Mutations in a nanobody against an FCP1 homology domain

The nanobody covers a surface of helices, loops and a short stretch of strand on an FCP1 homology domain-containing protein from Bacteroidales. This surface mixes charged side chains with aromatic, aliphatic and proline residues. All structures and rankings here come from computation, not from measured affinities.

Target sequence: MSITNAFRNAFERKMEKNWDKIYVLVDIHDTILKACYEHVESYDYFPMAKEALQELSARQDICLILWSSCYPEKLDSYLGKFEHDGIHFDYVNRNPEVVNTSLACFDDKLYFNVGIDDKFGFDADTDWYEVAEVLNQQ

Starting nanobody: EVQLVESGGGQVETGGSLRLSCQASGSTFSKYTMAWFRQRPGKEREFVATITAYGGGTTYGSSVKGRFTISRDNAKSTVYLQMNSLKPEDTAVYYCYADYLLSESWGQGTQVTVSS

Predicted starting complex, target first:
């Protein structure tokens, strides 16, 4: 499934269920920022990643959640960079807006509608263009 | 660390209104996502409403949408919950919540009781 189809399906469900927003998870390394060879930290964005994330941040019908295993110090550094660049995450590694029900437990797997992560098959070199395009159509 | 203090709870008749307040102290209030949760007798804590720091968006739980309104006053470091058309099932302890990305804070709660 392409990232375009993931967003289309999420927005269709949003309309069908009359949701206020969709929830989007985004990882940092090899997704937003290029990993440095030789263990050097990278702050270089993949193509169109900054622009797409700025648009995601600006939409009131999208809840943007940073999903990362980085230690707090490094994560704070990345958040500072993102804020400087006009990218705002609503939560980090949490979704407090969707709580457990009798049929669903989110303690170990937080609720989301779209996942953006190279480990989910996102090609960070090309797919940010698709994200930007699908947001323009919605 | 942010400290949160709720006020405005009390007893009200079905169909009535209440306005809850949550005063925040500590760091920069304007950077926090603020929310209300509640815990009804014998139930787990549930989401009521949120107002984000960025974008200014609001979201409501399905059981309160259209009846409750969340708002914030950054100059007073205060978040509000206007509760209209109250029902007995709205009886709960209401908790203020602040999310500042790498950490979160909870208030101690304020009791709301809606009588028939």
């Amino acid at each position: 499934m392409s990232i375009t189809n993931a967003f289309r399906n999420a927005f269709e469900r949003k309309m069908e269920k009359n949701w206020d927003k969709i929830y989007v998870l985004v990882d940092i390394h090899d997704t937003i920022l290029k990993a440095c060879y030789e263990h050097v930290e990278s702050y270089d964005y993949f193509p169109m990643a900054k622009e797409a994330l700025q648009e995601l941040s600006a939409r009131q019908d999208i809840c943007l959640i940073l999903w990362s295993s980085c230690y707090p110090e490094k994560l704070d550094s990345y958040l500072g960079k993102f804020e400087h660049d006009g990218i705002h995450f609503d939560y980090v590694n949490r979704n407090p807006e969707v709580v457990n029900t009798s049929l669903a437990c989110f303690d170990d797997k937080l609720y989301f509608n779209v996942g953006i992560d190279d480990k989910f098959g996102f090609d960070a070199d090309t797919d940010w263009y698709e994200v930007a395009e699908v947001l323009n159509q919605q | 660390e942010v400290q949160l203090v709720e006020s405005g709870g009390g007893q009200v008749e079905t169909g009535g209104s209440l306005r809850l307040s949550c005063q925040a102290s500590g760091s920069t209030f304007s950077k926090y996502t603020m929310a209300w949760f509640r815990q009804r007798p014998g139930k787990e804590r549930e989401f009521v409403a949120t107002i984000t720091a960025y974008g200014g968006g609001t979201t409501y739980g399905s059981s309160v949408k259209g009846r409750f309104t969340i708002s914030r006053d950054n100059a007073k470091s205060t978040v509000y919950l206007q509760m209209n058309s109250l029902k007995p099932e709205d009886t709960a302890v209401y908790y203020c919540y602040a999310d500042y990305l790498l950490s979160e804070s909870w208030g101690q709660g304020t009791q709301v009781t809606v009588s028939s």

Residues are numbered sequentially along each chain, without an antibody numbering scheme, and every mutation is in the binder. At the start, binder Phe37 and Tyr97 rest on target Pro96, Phe47 lies against target Glu97, and CDR3 gathers around target Arg94. The starting design serves as the current lead until a variant outranks it.

The first variant, Y54F in CDR2, ranks level with the start and is not kept. Tyr54 only grazes target Glu83, while phenylalanine settles against it. The hydroxyl appears dispensable, and the closer contact brings no evident gain.

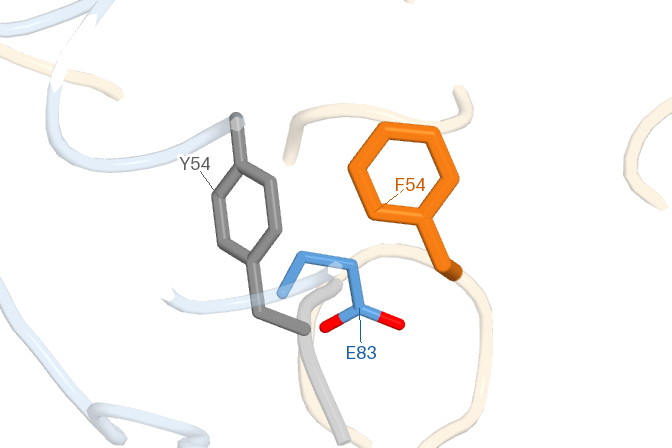
Y54F beside target Glu83, with the old binder laid onto the new pose; in all close-ups the old side chain is gray, the new one orange and the target's residues blue. Only one of the repeated predictions is pictured each time, with dashes for its possible hydrogen bonds; some don't hold up in repeat predictions, and the text doesn't count them.

Y97E, at the base of CDR3, ranks far lower. Tyr97 lies against target Pro96, and with glutamate the complex has no reliable predicted arrangement. A charged carboxylate is probably a poor substitute for an aromatic face against the proline ring.

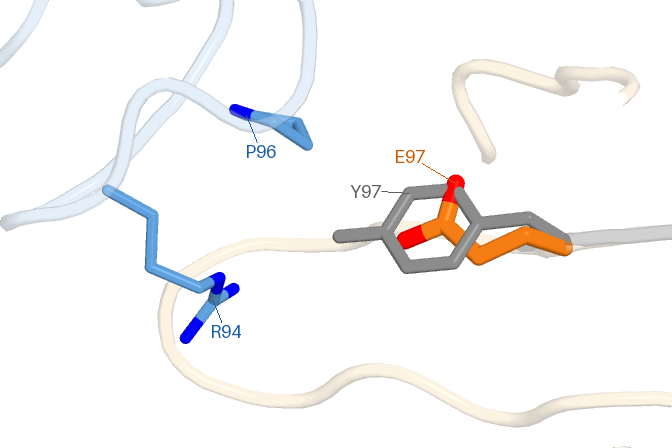
Y97E near target Arg94 and Pro96, with the variant laid onto the earlier design's pose.

G55L with G56L also ranks far lower. Neither CDR2 glycine holds a steady target contact, yet the double mutant cannot be placed with confidence. The loop may need glycine's backbone freedom or lack room for two leucines.

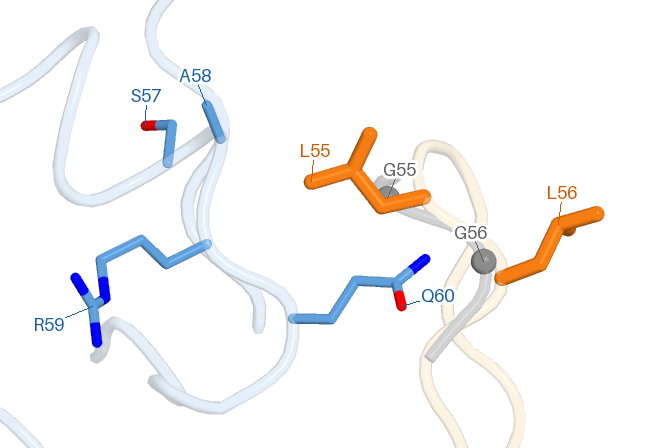
G55L and G56L near target Ser57, Ala58, Arg59 and Gln60.

T50K in CDR2 ranks higher and becomes the current lead. Thr50 scarcely reaches target Tyr91 and Glu97, whereas the longer lysine forms salt bridges with target Asp90 and Glu97. These apparently outweigh the nearby positive charge of target Lys21. Elsewhere, binder Tyr100 gains contact with target Leu79, and binder Glu104 loses its salt bridge to target Arg94.

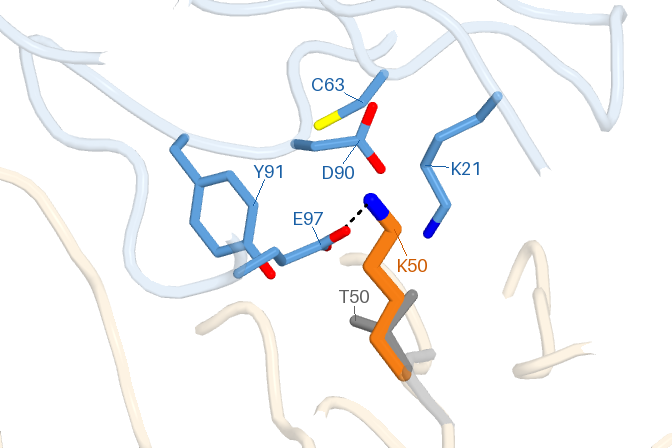
T50K among target Lys21, Asp90, Tyr91 and Glu97, with the old binder laid onto the new pose.

Combining T33V, Y97L and E104H gives a lower rank. In CDR1, valine cannot make Thr33's hydrogen bond to the backbone of target Asp90. In CDR3, Leu97 keeps target Pro96 but loses Tyr91, while His104 adds a hydrogen bond to target Arg94. The losses may dominate, but no single mutation can be blamed.

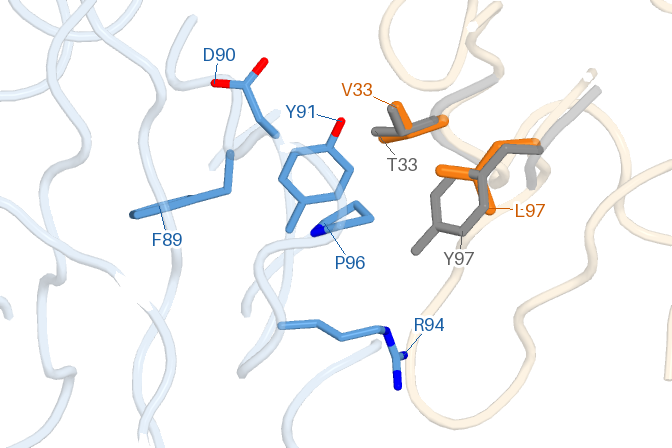
T33V and Y97L near target Asp90, Tyr91 and Pro96.

The variant with T33M, T58A and S103E likewise ranks lower. Met33 still meets target Tyr91 but gives up the hydrogen bond to Asp90. Position 58 in CDR2 remains marginal to target Gln60, and Glu103 in CDR3 loses the backbone hydrogen bond that serine makes to target Arg94. Either lost bond could contribute.

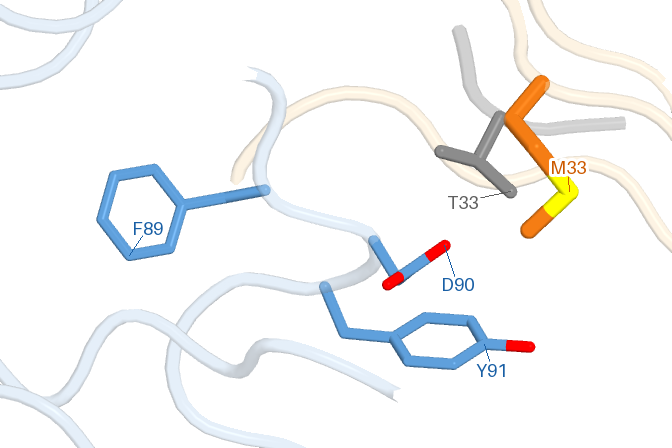
T33M beside target Phe89, Asp90 and Tyr91.

D99S in CDR3 leaves the rank about unchanged and is set aside. Serine keeps the contact with target Tyr91 but loses aspartate's salt bridge to target Arg94. That arginine gains a salt bridge from binder Glu104 and a hydrogen bond from the Leu102 backbone, which may compensate.

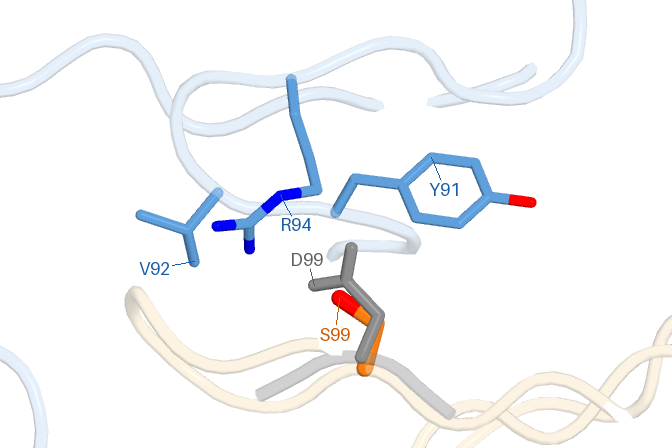
D99S near target Tyr91, Val92 and Arg94.

L102V makes no appreciable difference either, so the current lead stands. Leu102 in CDR3 rests on target Pro72, and the shorter valine only brushes Pro72 and Arg94. This hydrophobic contact seems to count for little.

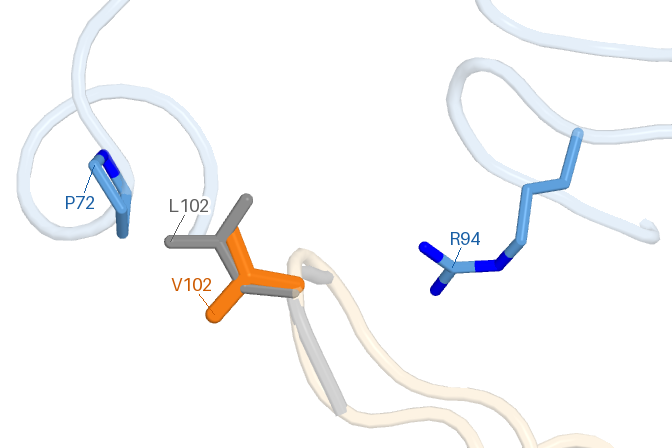
L102V near target Pro72 and Arg94.

Together, T33N, A53S and L101V rank lower. Asn33 hydrogen-bonds to the backbone of target Phe89 and Asp90 but leaves Tyr91, and Ser53 in CDR2 loses alanine's faint contact with target Glu83. Leu101 in CDR3 spans target Pro72, Leu75, Asp76 and Leu79, of which valine reaches only the first two. Reduced packing at positions 33 and 101 is a plausible cause.

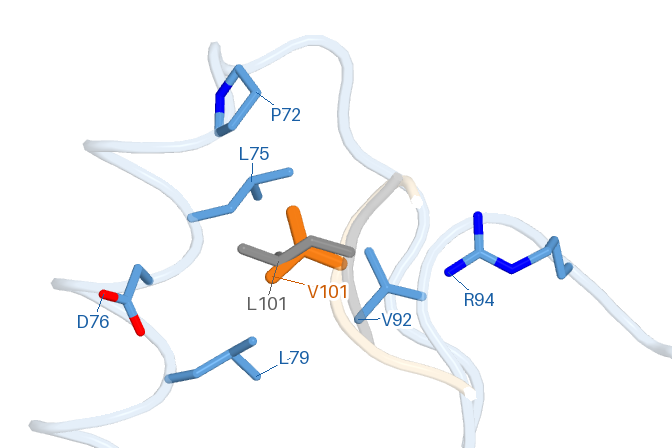
L101V near target Pro72, Leu75, Asp76 and Leu79.

With K50H the design ranks lower. Histidine hydrogen-bonds to target Asp90, but both of lysine's salt bridges disappear. Being shorter and mostly neutral, it probably cannot serve the two target carboxylates, even though it avoids the like charge of target Lys21.

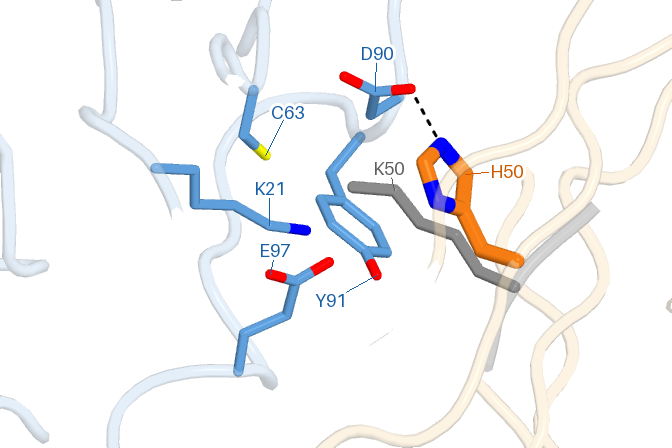
K50H among target Lys21, Asp90, Tyr91 and Glu97.

T59L, D99Q and E104Q in combination fall below the current lead. Leu59 in CDR2 and Gln104 keep their predecessors' contacts with target Gln60 and Arg94, respectively. Gln99 trades the Arg94 salt bridge for a hydrogen bond to the backbone of target Val92, and binder Leu101 loses its hold on target Leu79 and Arg94. Removing both acids near the arginine may be costlier than removing one.

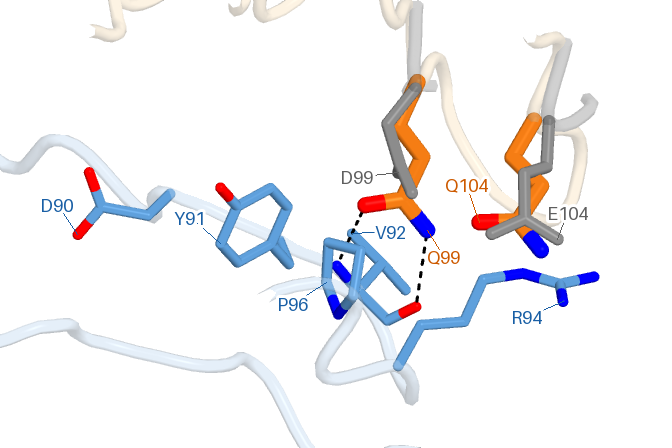
D99Q and E104Q near target Tyr91, Val92 and Arg94.

A53M, Y54F and L102E together rank higher, and all three pass into the current lead. Met53 lies against target Glu83, which alanine hardly reaches, while Phe54 and Glu102 preserve the contacts with target Glu83 and Pro72. Methionine's extra reach toward the helix is a possible explanation, but its effect is not isolated.

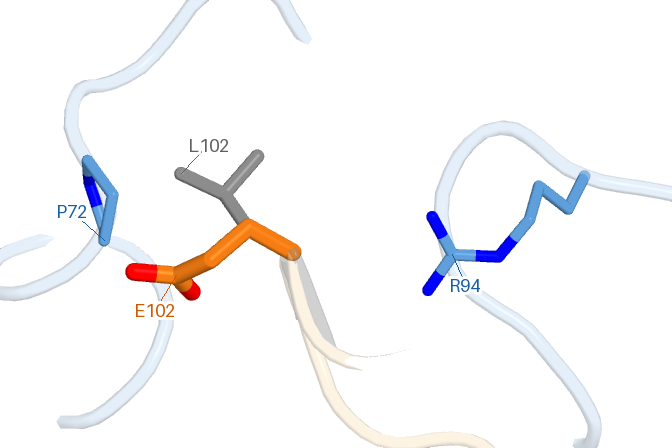
L102E near target Pro72 and Arg94.

Pairing T33K with L101W ranks far lower, and no dependable binding mode is predicted. Thr33 normally engages target Asp90 and Tyr91, and Leu101 fits against target Leu75, Asp76 and Leu79. Both replacements are much larger and could crowd these sites.

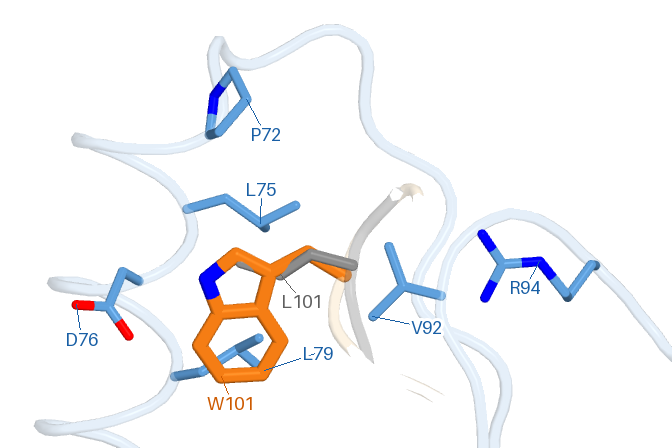
L101W near target Pro72, Leu75, Asp76 and Leu79.

The reversion K50T ranks far lower as well. Threonine can form neither of the salt bridges to target Asp90 and Glu97, and the binder's placement becomes uncertain. This single change supports an anchoring role for Lys50, although the contacts do not explain why the starting design tolerates threonine.

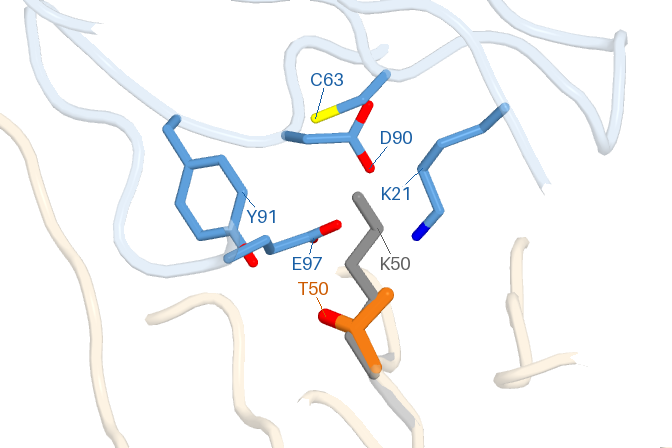
K50T among target Lys21, Asp90, Tyr91 and Glu97, with the variant laid onto the earlier design's pose.

Y97F, Y100W and L101F, all in CDR3, drop the design far below the current lead. Phe97 keeps target Pro96 and adds Tyr91. However, Trp100 loses tyrosine's hydrogen bond to target Asp76 and its contact with Leu79, and Phe101 retains only target Leu75 from leucine's helix contacts. The larger rings at positions 100 and 101 seem to fit this helix poorly.

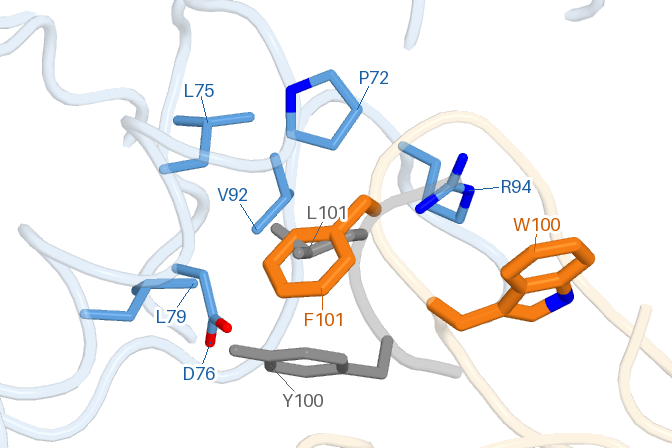
Y100W and L101F near target Leu75, Asp76, Leu79 and Arg94.

The variant carrying G56L, L101K and E104D ranks far lower and yields no trustworthy pose. It adds bulk at a glycine beside target His88, puts a charge where leucine meets target Leu75 and Leu79, and shortens the side chain lying on target Arg94. Any of these could be responsible.

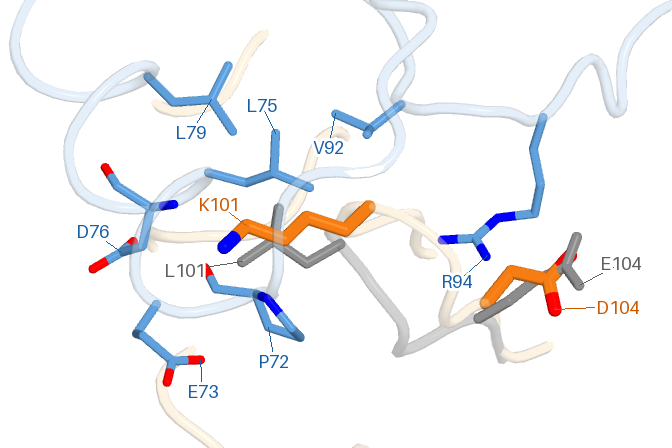
L101K and E104D near target Leu75, Asp76, Leu79 and Arg94, with the variant laid onto the earlier design's pose.

G57K with D99S ranks higher and takes over as the current lead. Gly57 in CDR2 has no steady contact, but lysine forms a salt bridge with target Asp90, lies along His88, and hydrogen-bonds to the backbone of target Ser57, Arg59 and Ile62. Ser99 replaces the salt bridge to target Arg94 with a hydrogen bond, and binder Tyr100 and Leu101 lose contact with target Leu79. Because D99S alone is neutral in an earlier background, Lys57 is the likelier source of the gain.

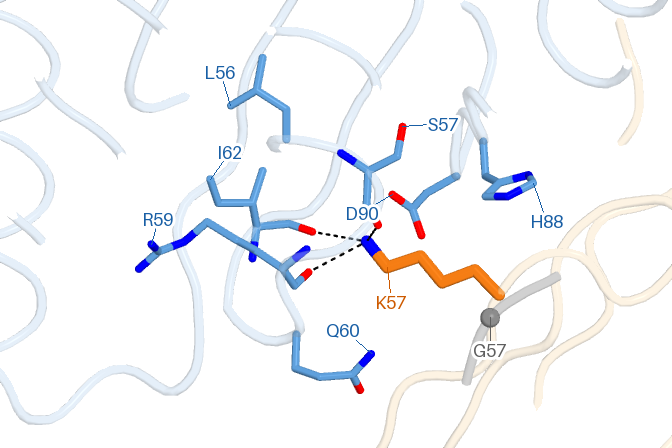
G57K among target Ser57, Arg59, Ile62, His88 and Asp90.

T33L with K50Y ranks far lower. Leu33 touches target Asp90 and Tyr91 without threonine's backbone-directed hydrogen bond. Tyr50 hydrogen-bonds to target Asp90 but forfeits both salt bridges, consistent with a preference for positive charge here.

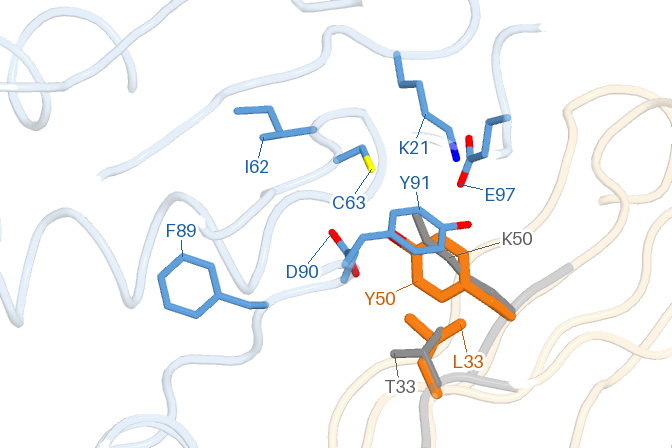
K50Y and T33L near target Asp90, Tyr91 and Glu97.

The best design carries T50K, A53M, Y54F, G57K, D99S and L102E. It ranks far higher than the start and has a confidently predicted interface.

Final nanobody: EVQLVESGGGQVETGGSLRLSCQASGSTFSKYTMAWFRQRPGKEREFVAKITMFGGKTTYGSSVKGRFTISRDNAKSTVYLQMNSLKPEDTAVYYCYASYLESESWGQGTQVTVSS

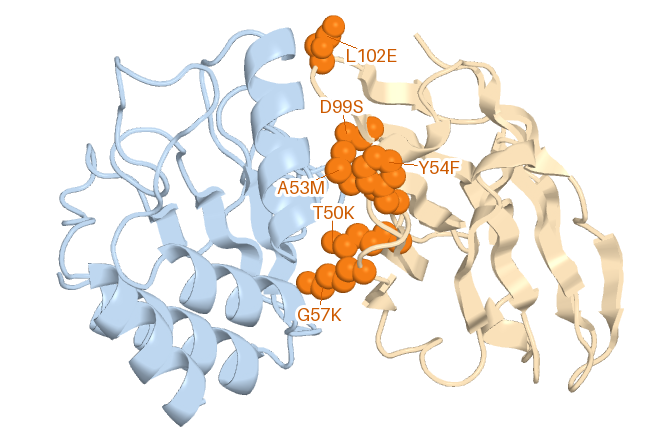
The final complex, with the target pale blue, the binder pale orange and side chains that differ from the start as orange spheres.

Against this target, the predictions favor long, positively charged side chains around target Asp90. Binder Lys50 bridges it and Glu97, and outranks both threonine and histidine. Lys57 also reaches Asp90, along with neighboring backbone carbonyls. A small hydrogen-bonding residue appears to suit binder position 33, an aromatic ring at 97 covers target Pro96, and Tyr100 and Leu101 fit the target helix around Leu75 and Asp76. Target Arg94 is held by CDR3 backbone hydrogen bonds, Ser99 and Glu104, while Met53 and Phe54 cover target Glu83. Binder positions 54, 99 and 102 tolerate some change.

The predictions disfavor glutamate at binder position 97 and loss of the lysine at 50. They also argue against leucines in place of Gly55 and Gly56, larger rings at 100 and 101, and replacement of Thr33 or Leu101, although that evidence comes only from variants with several mutations.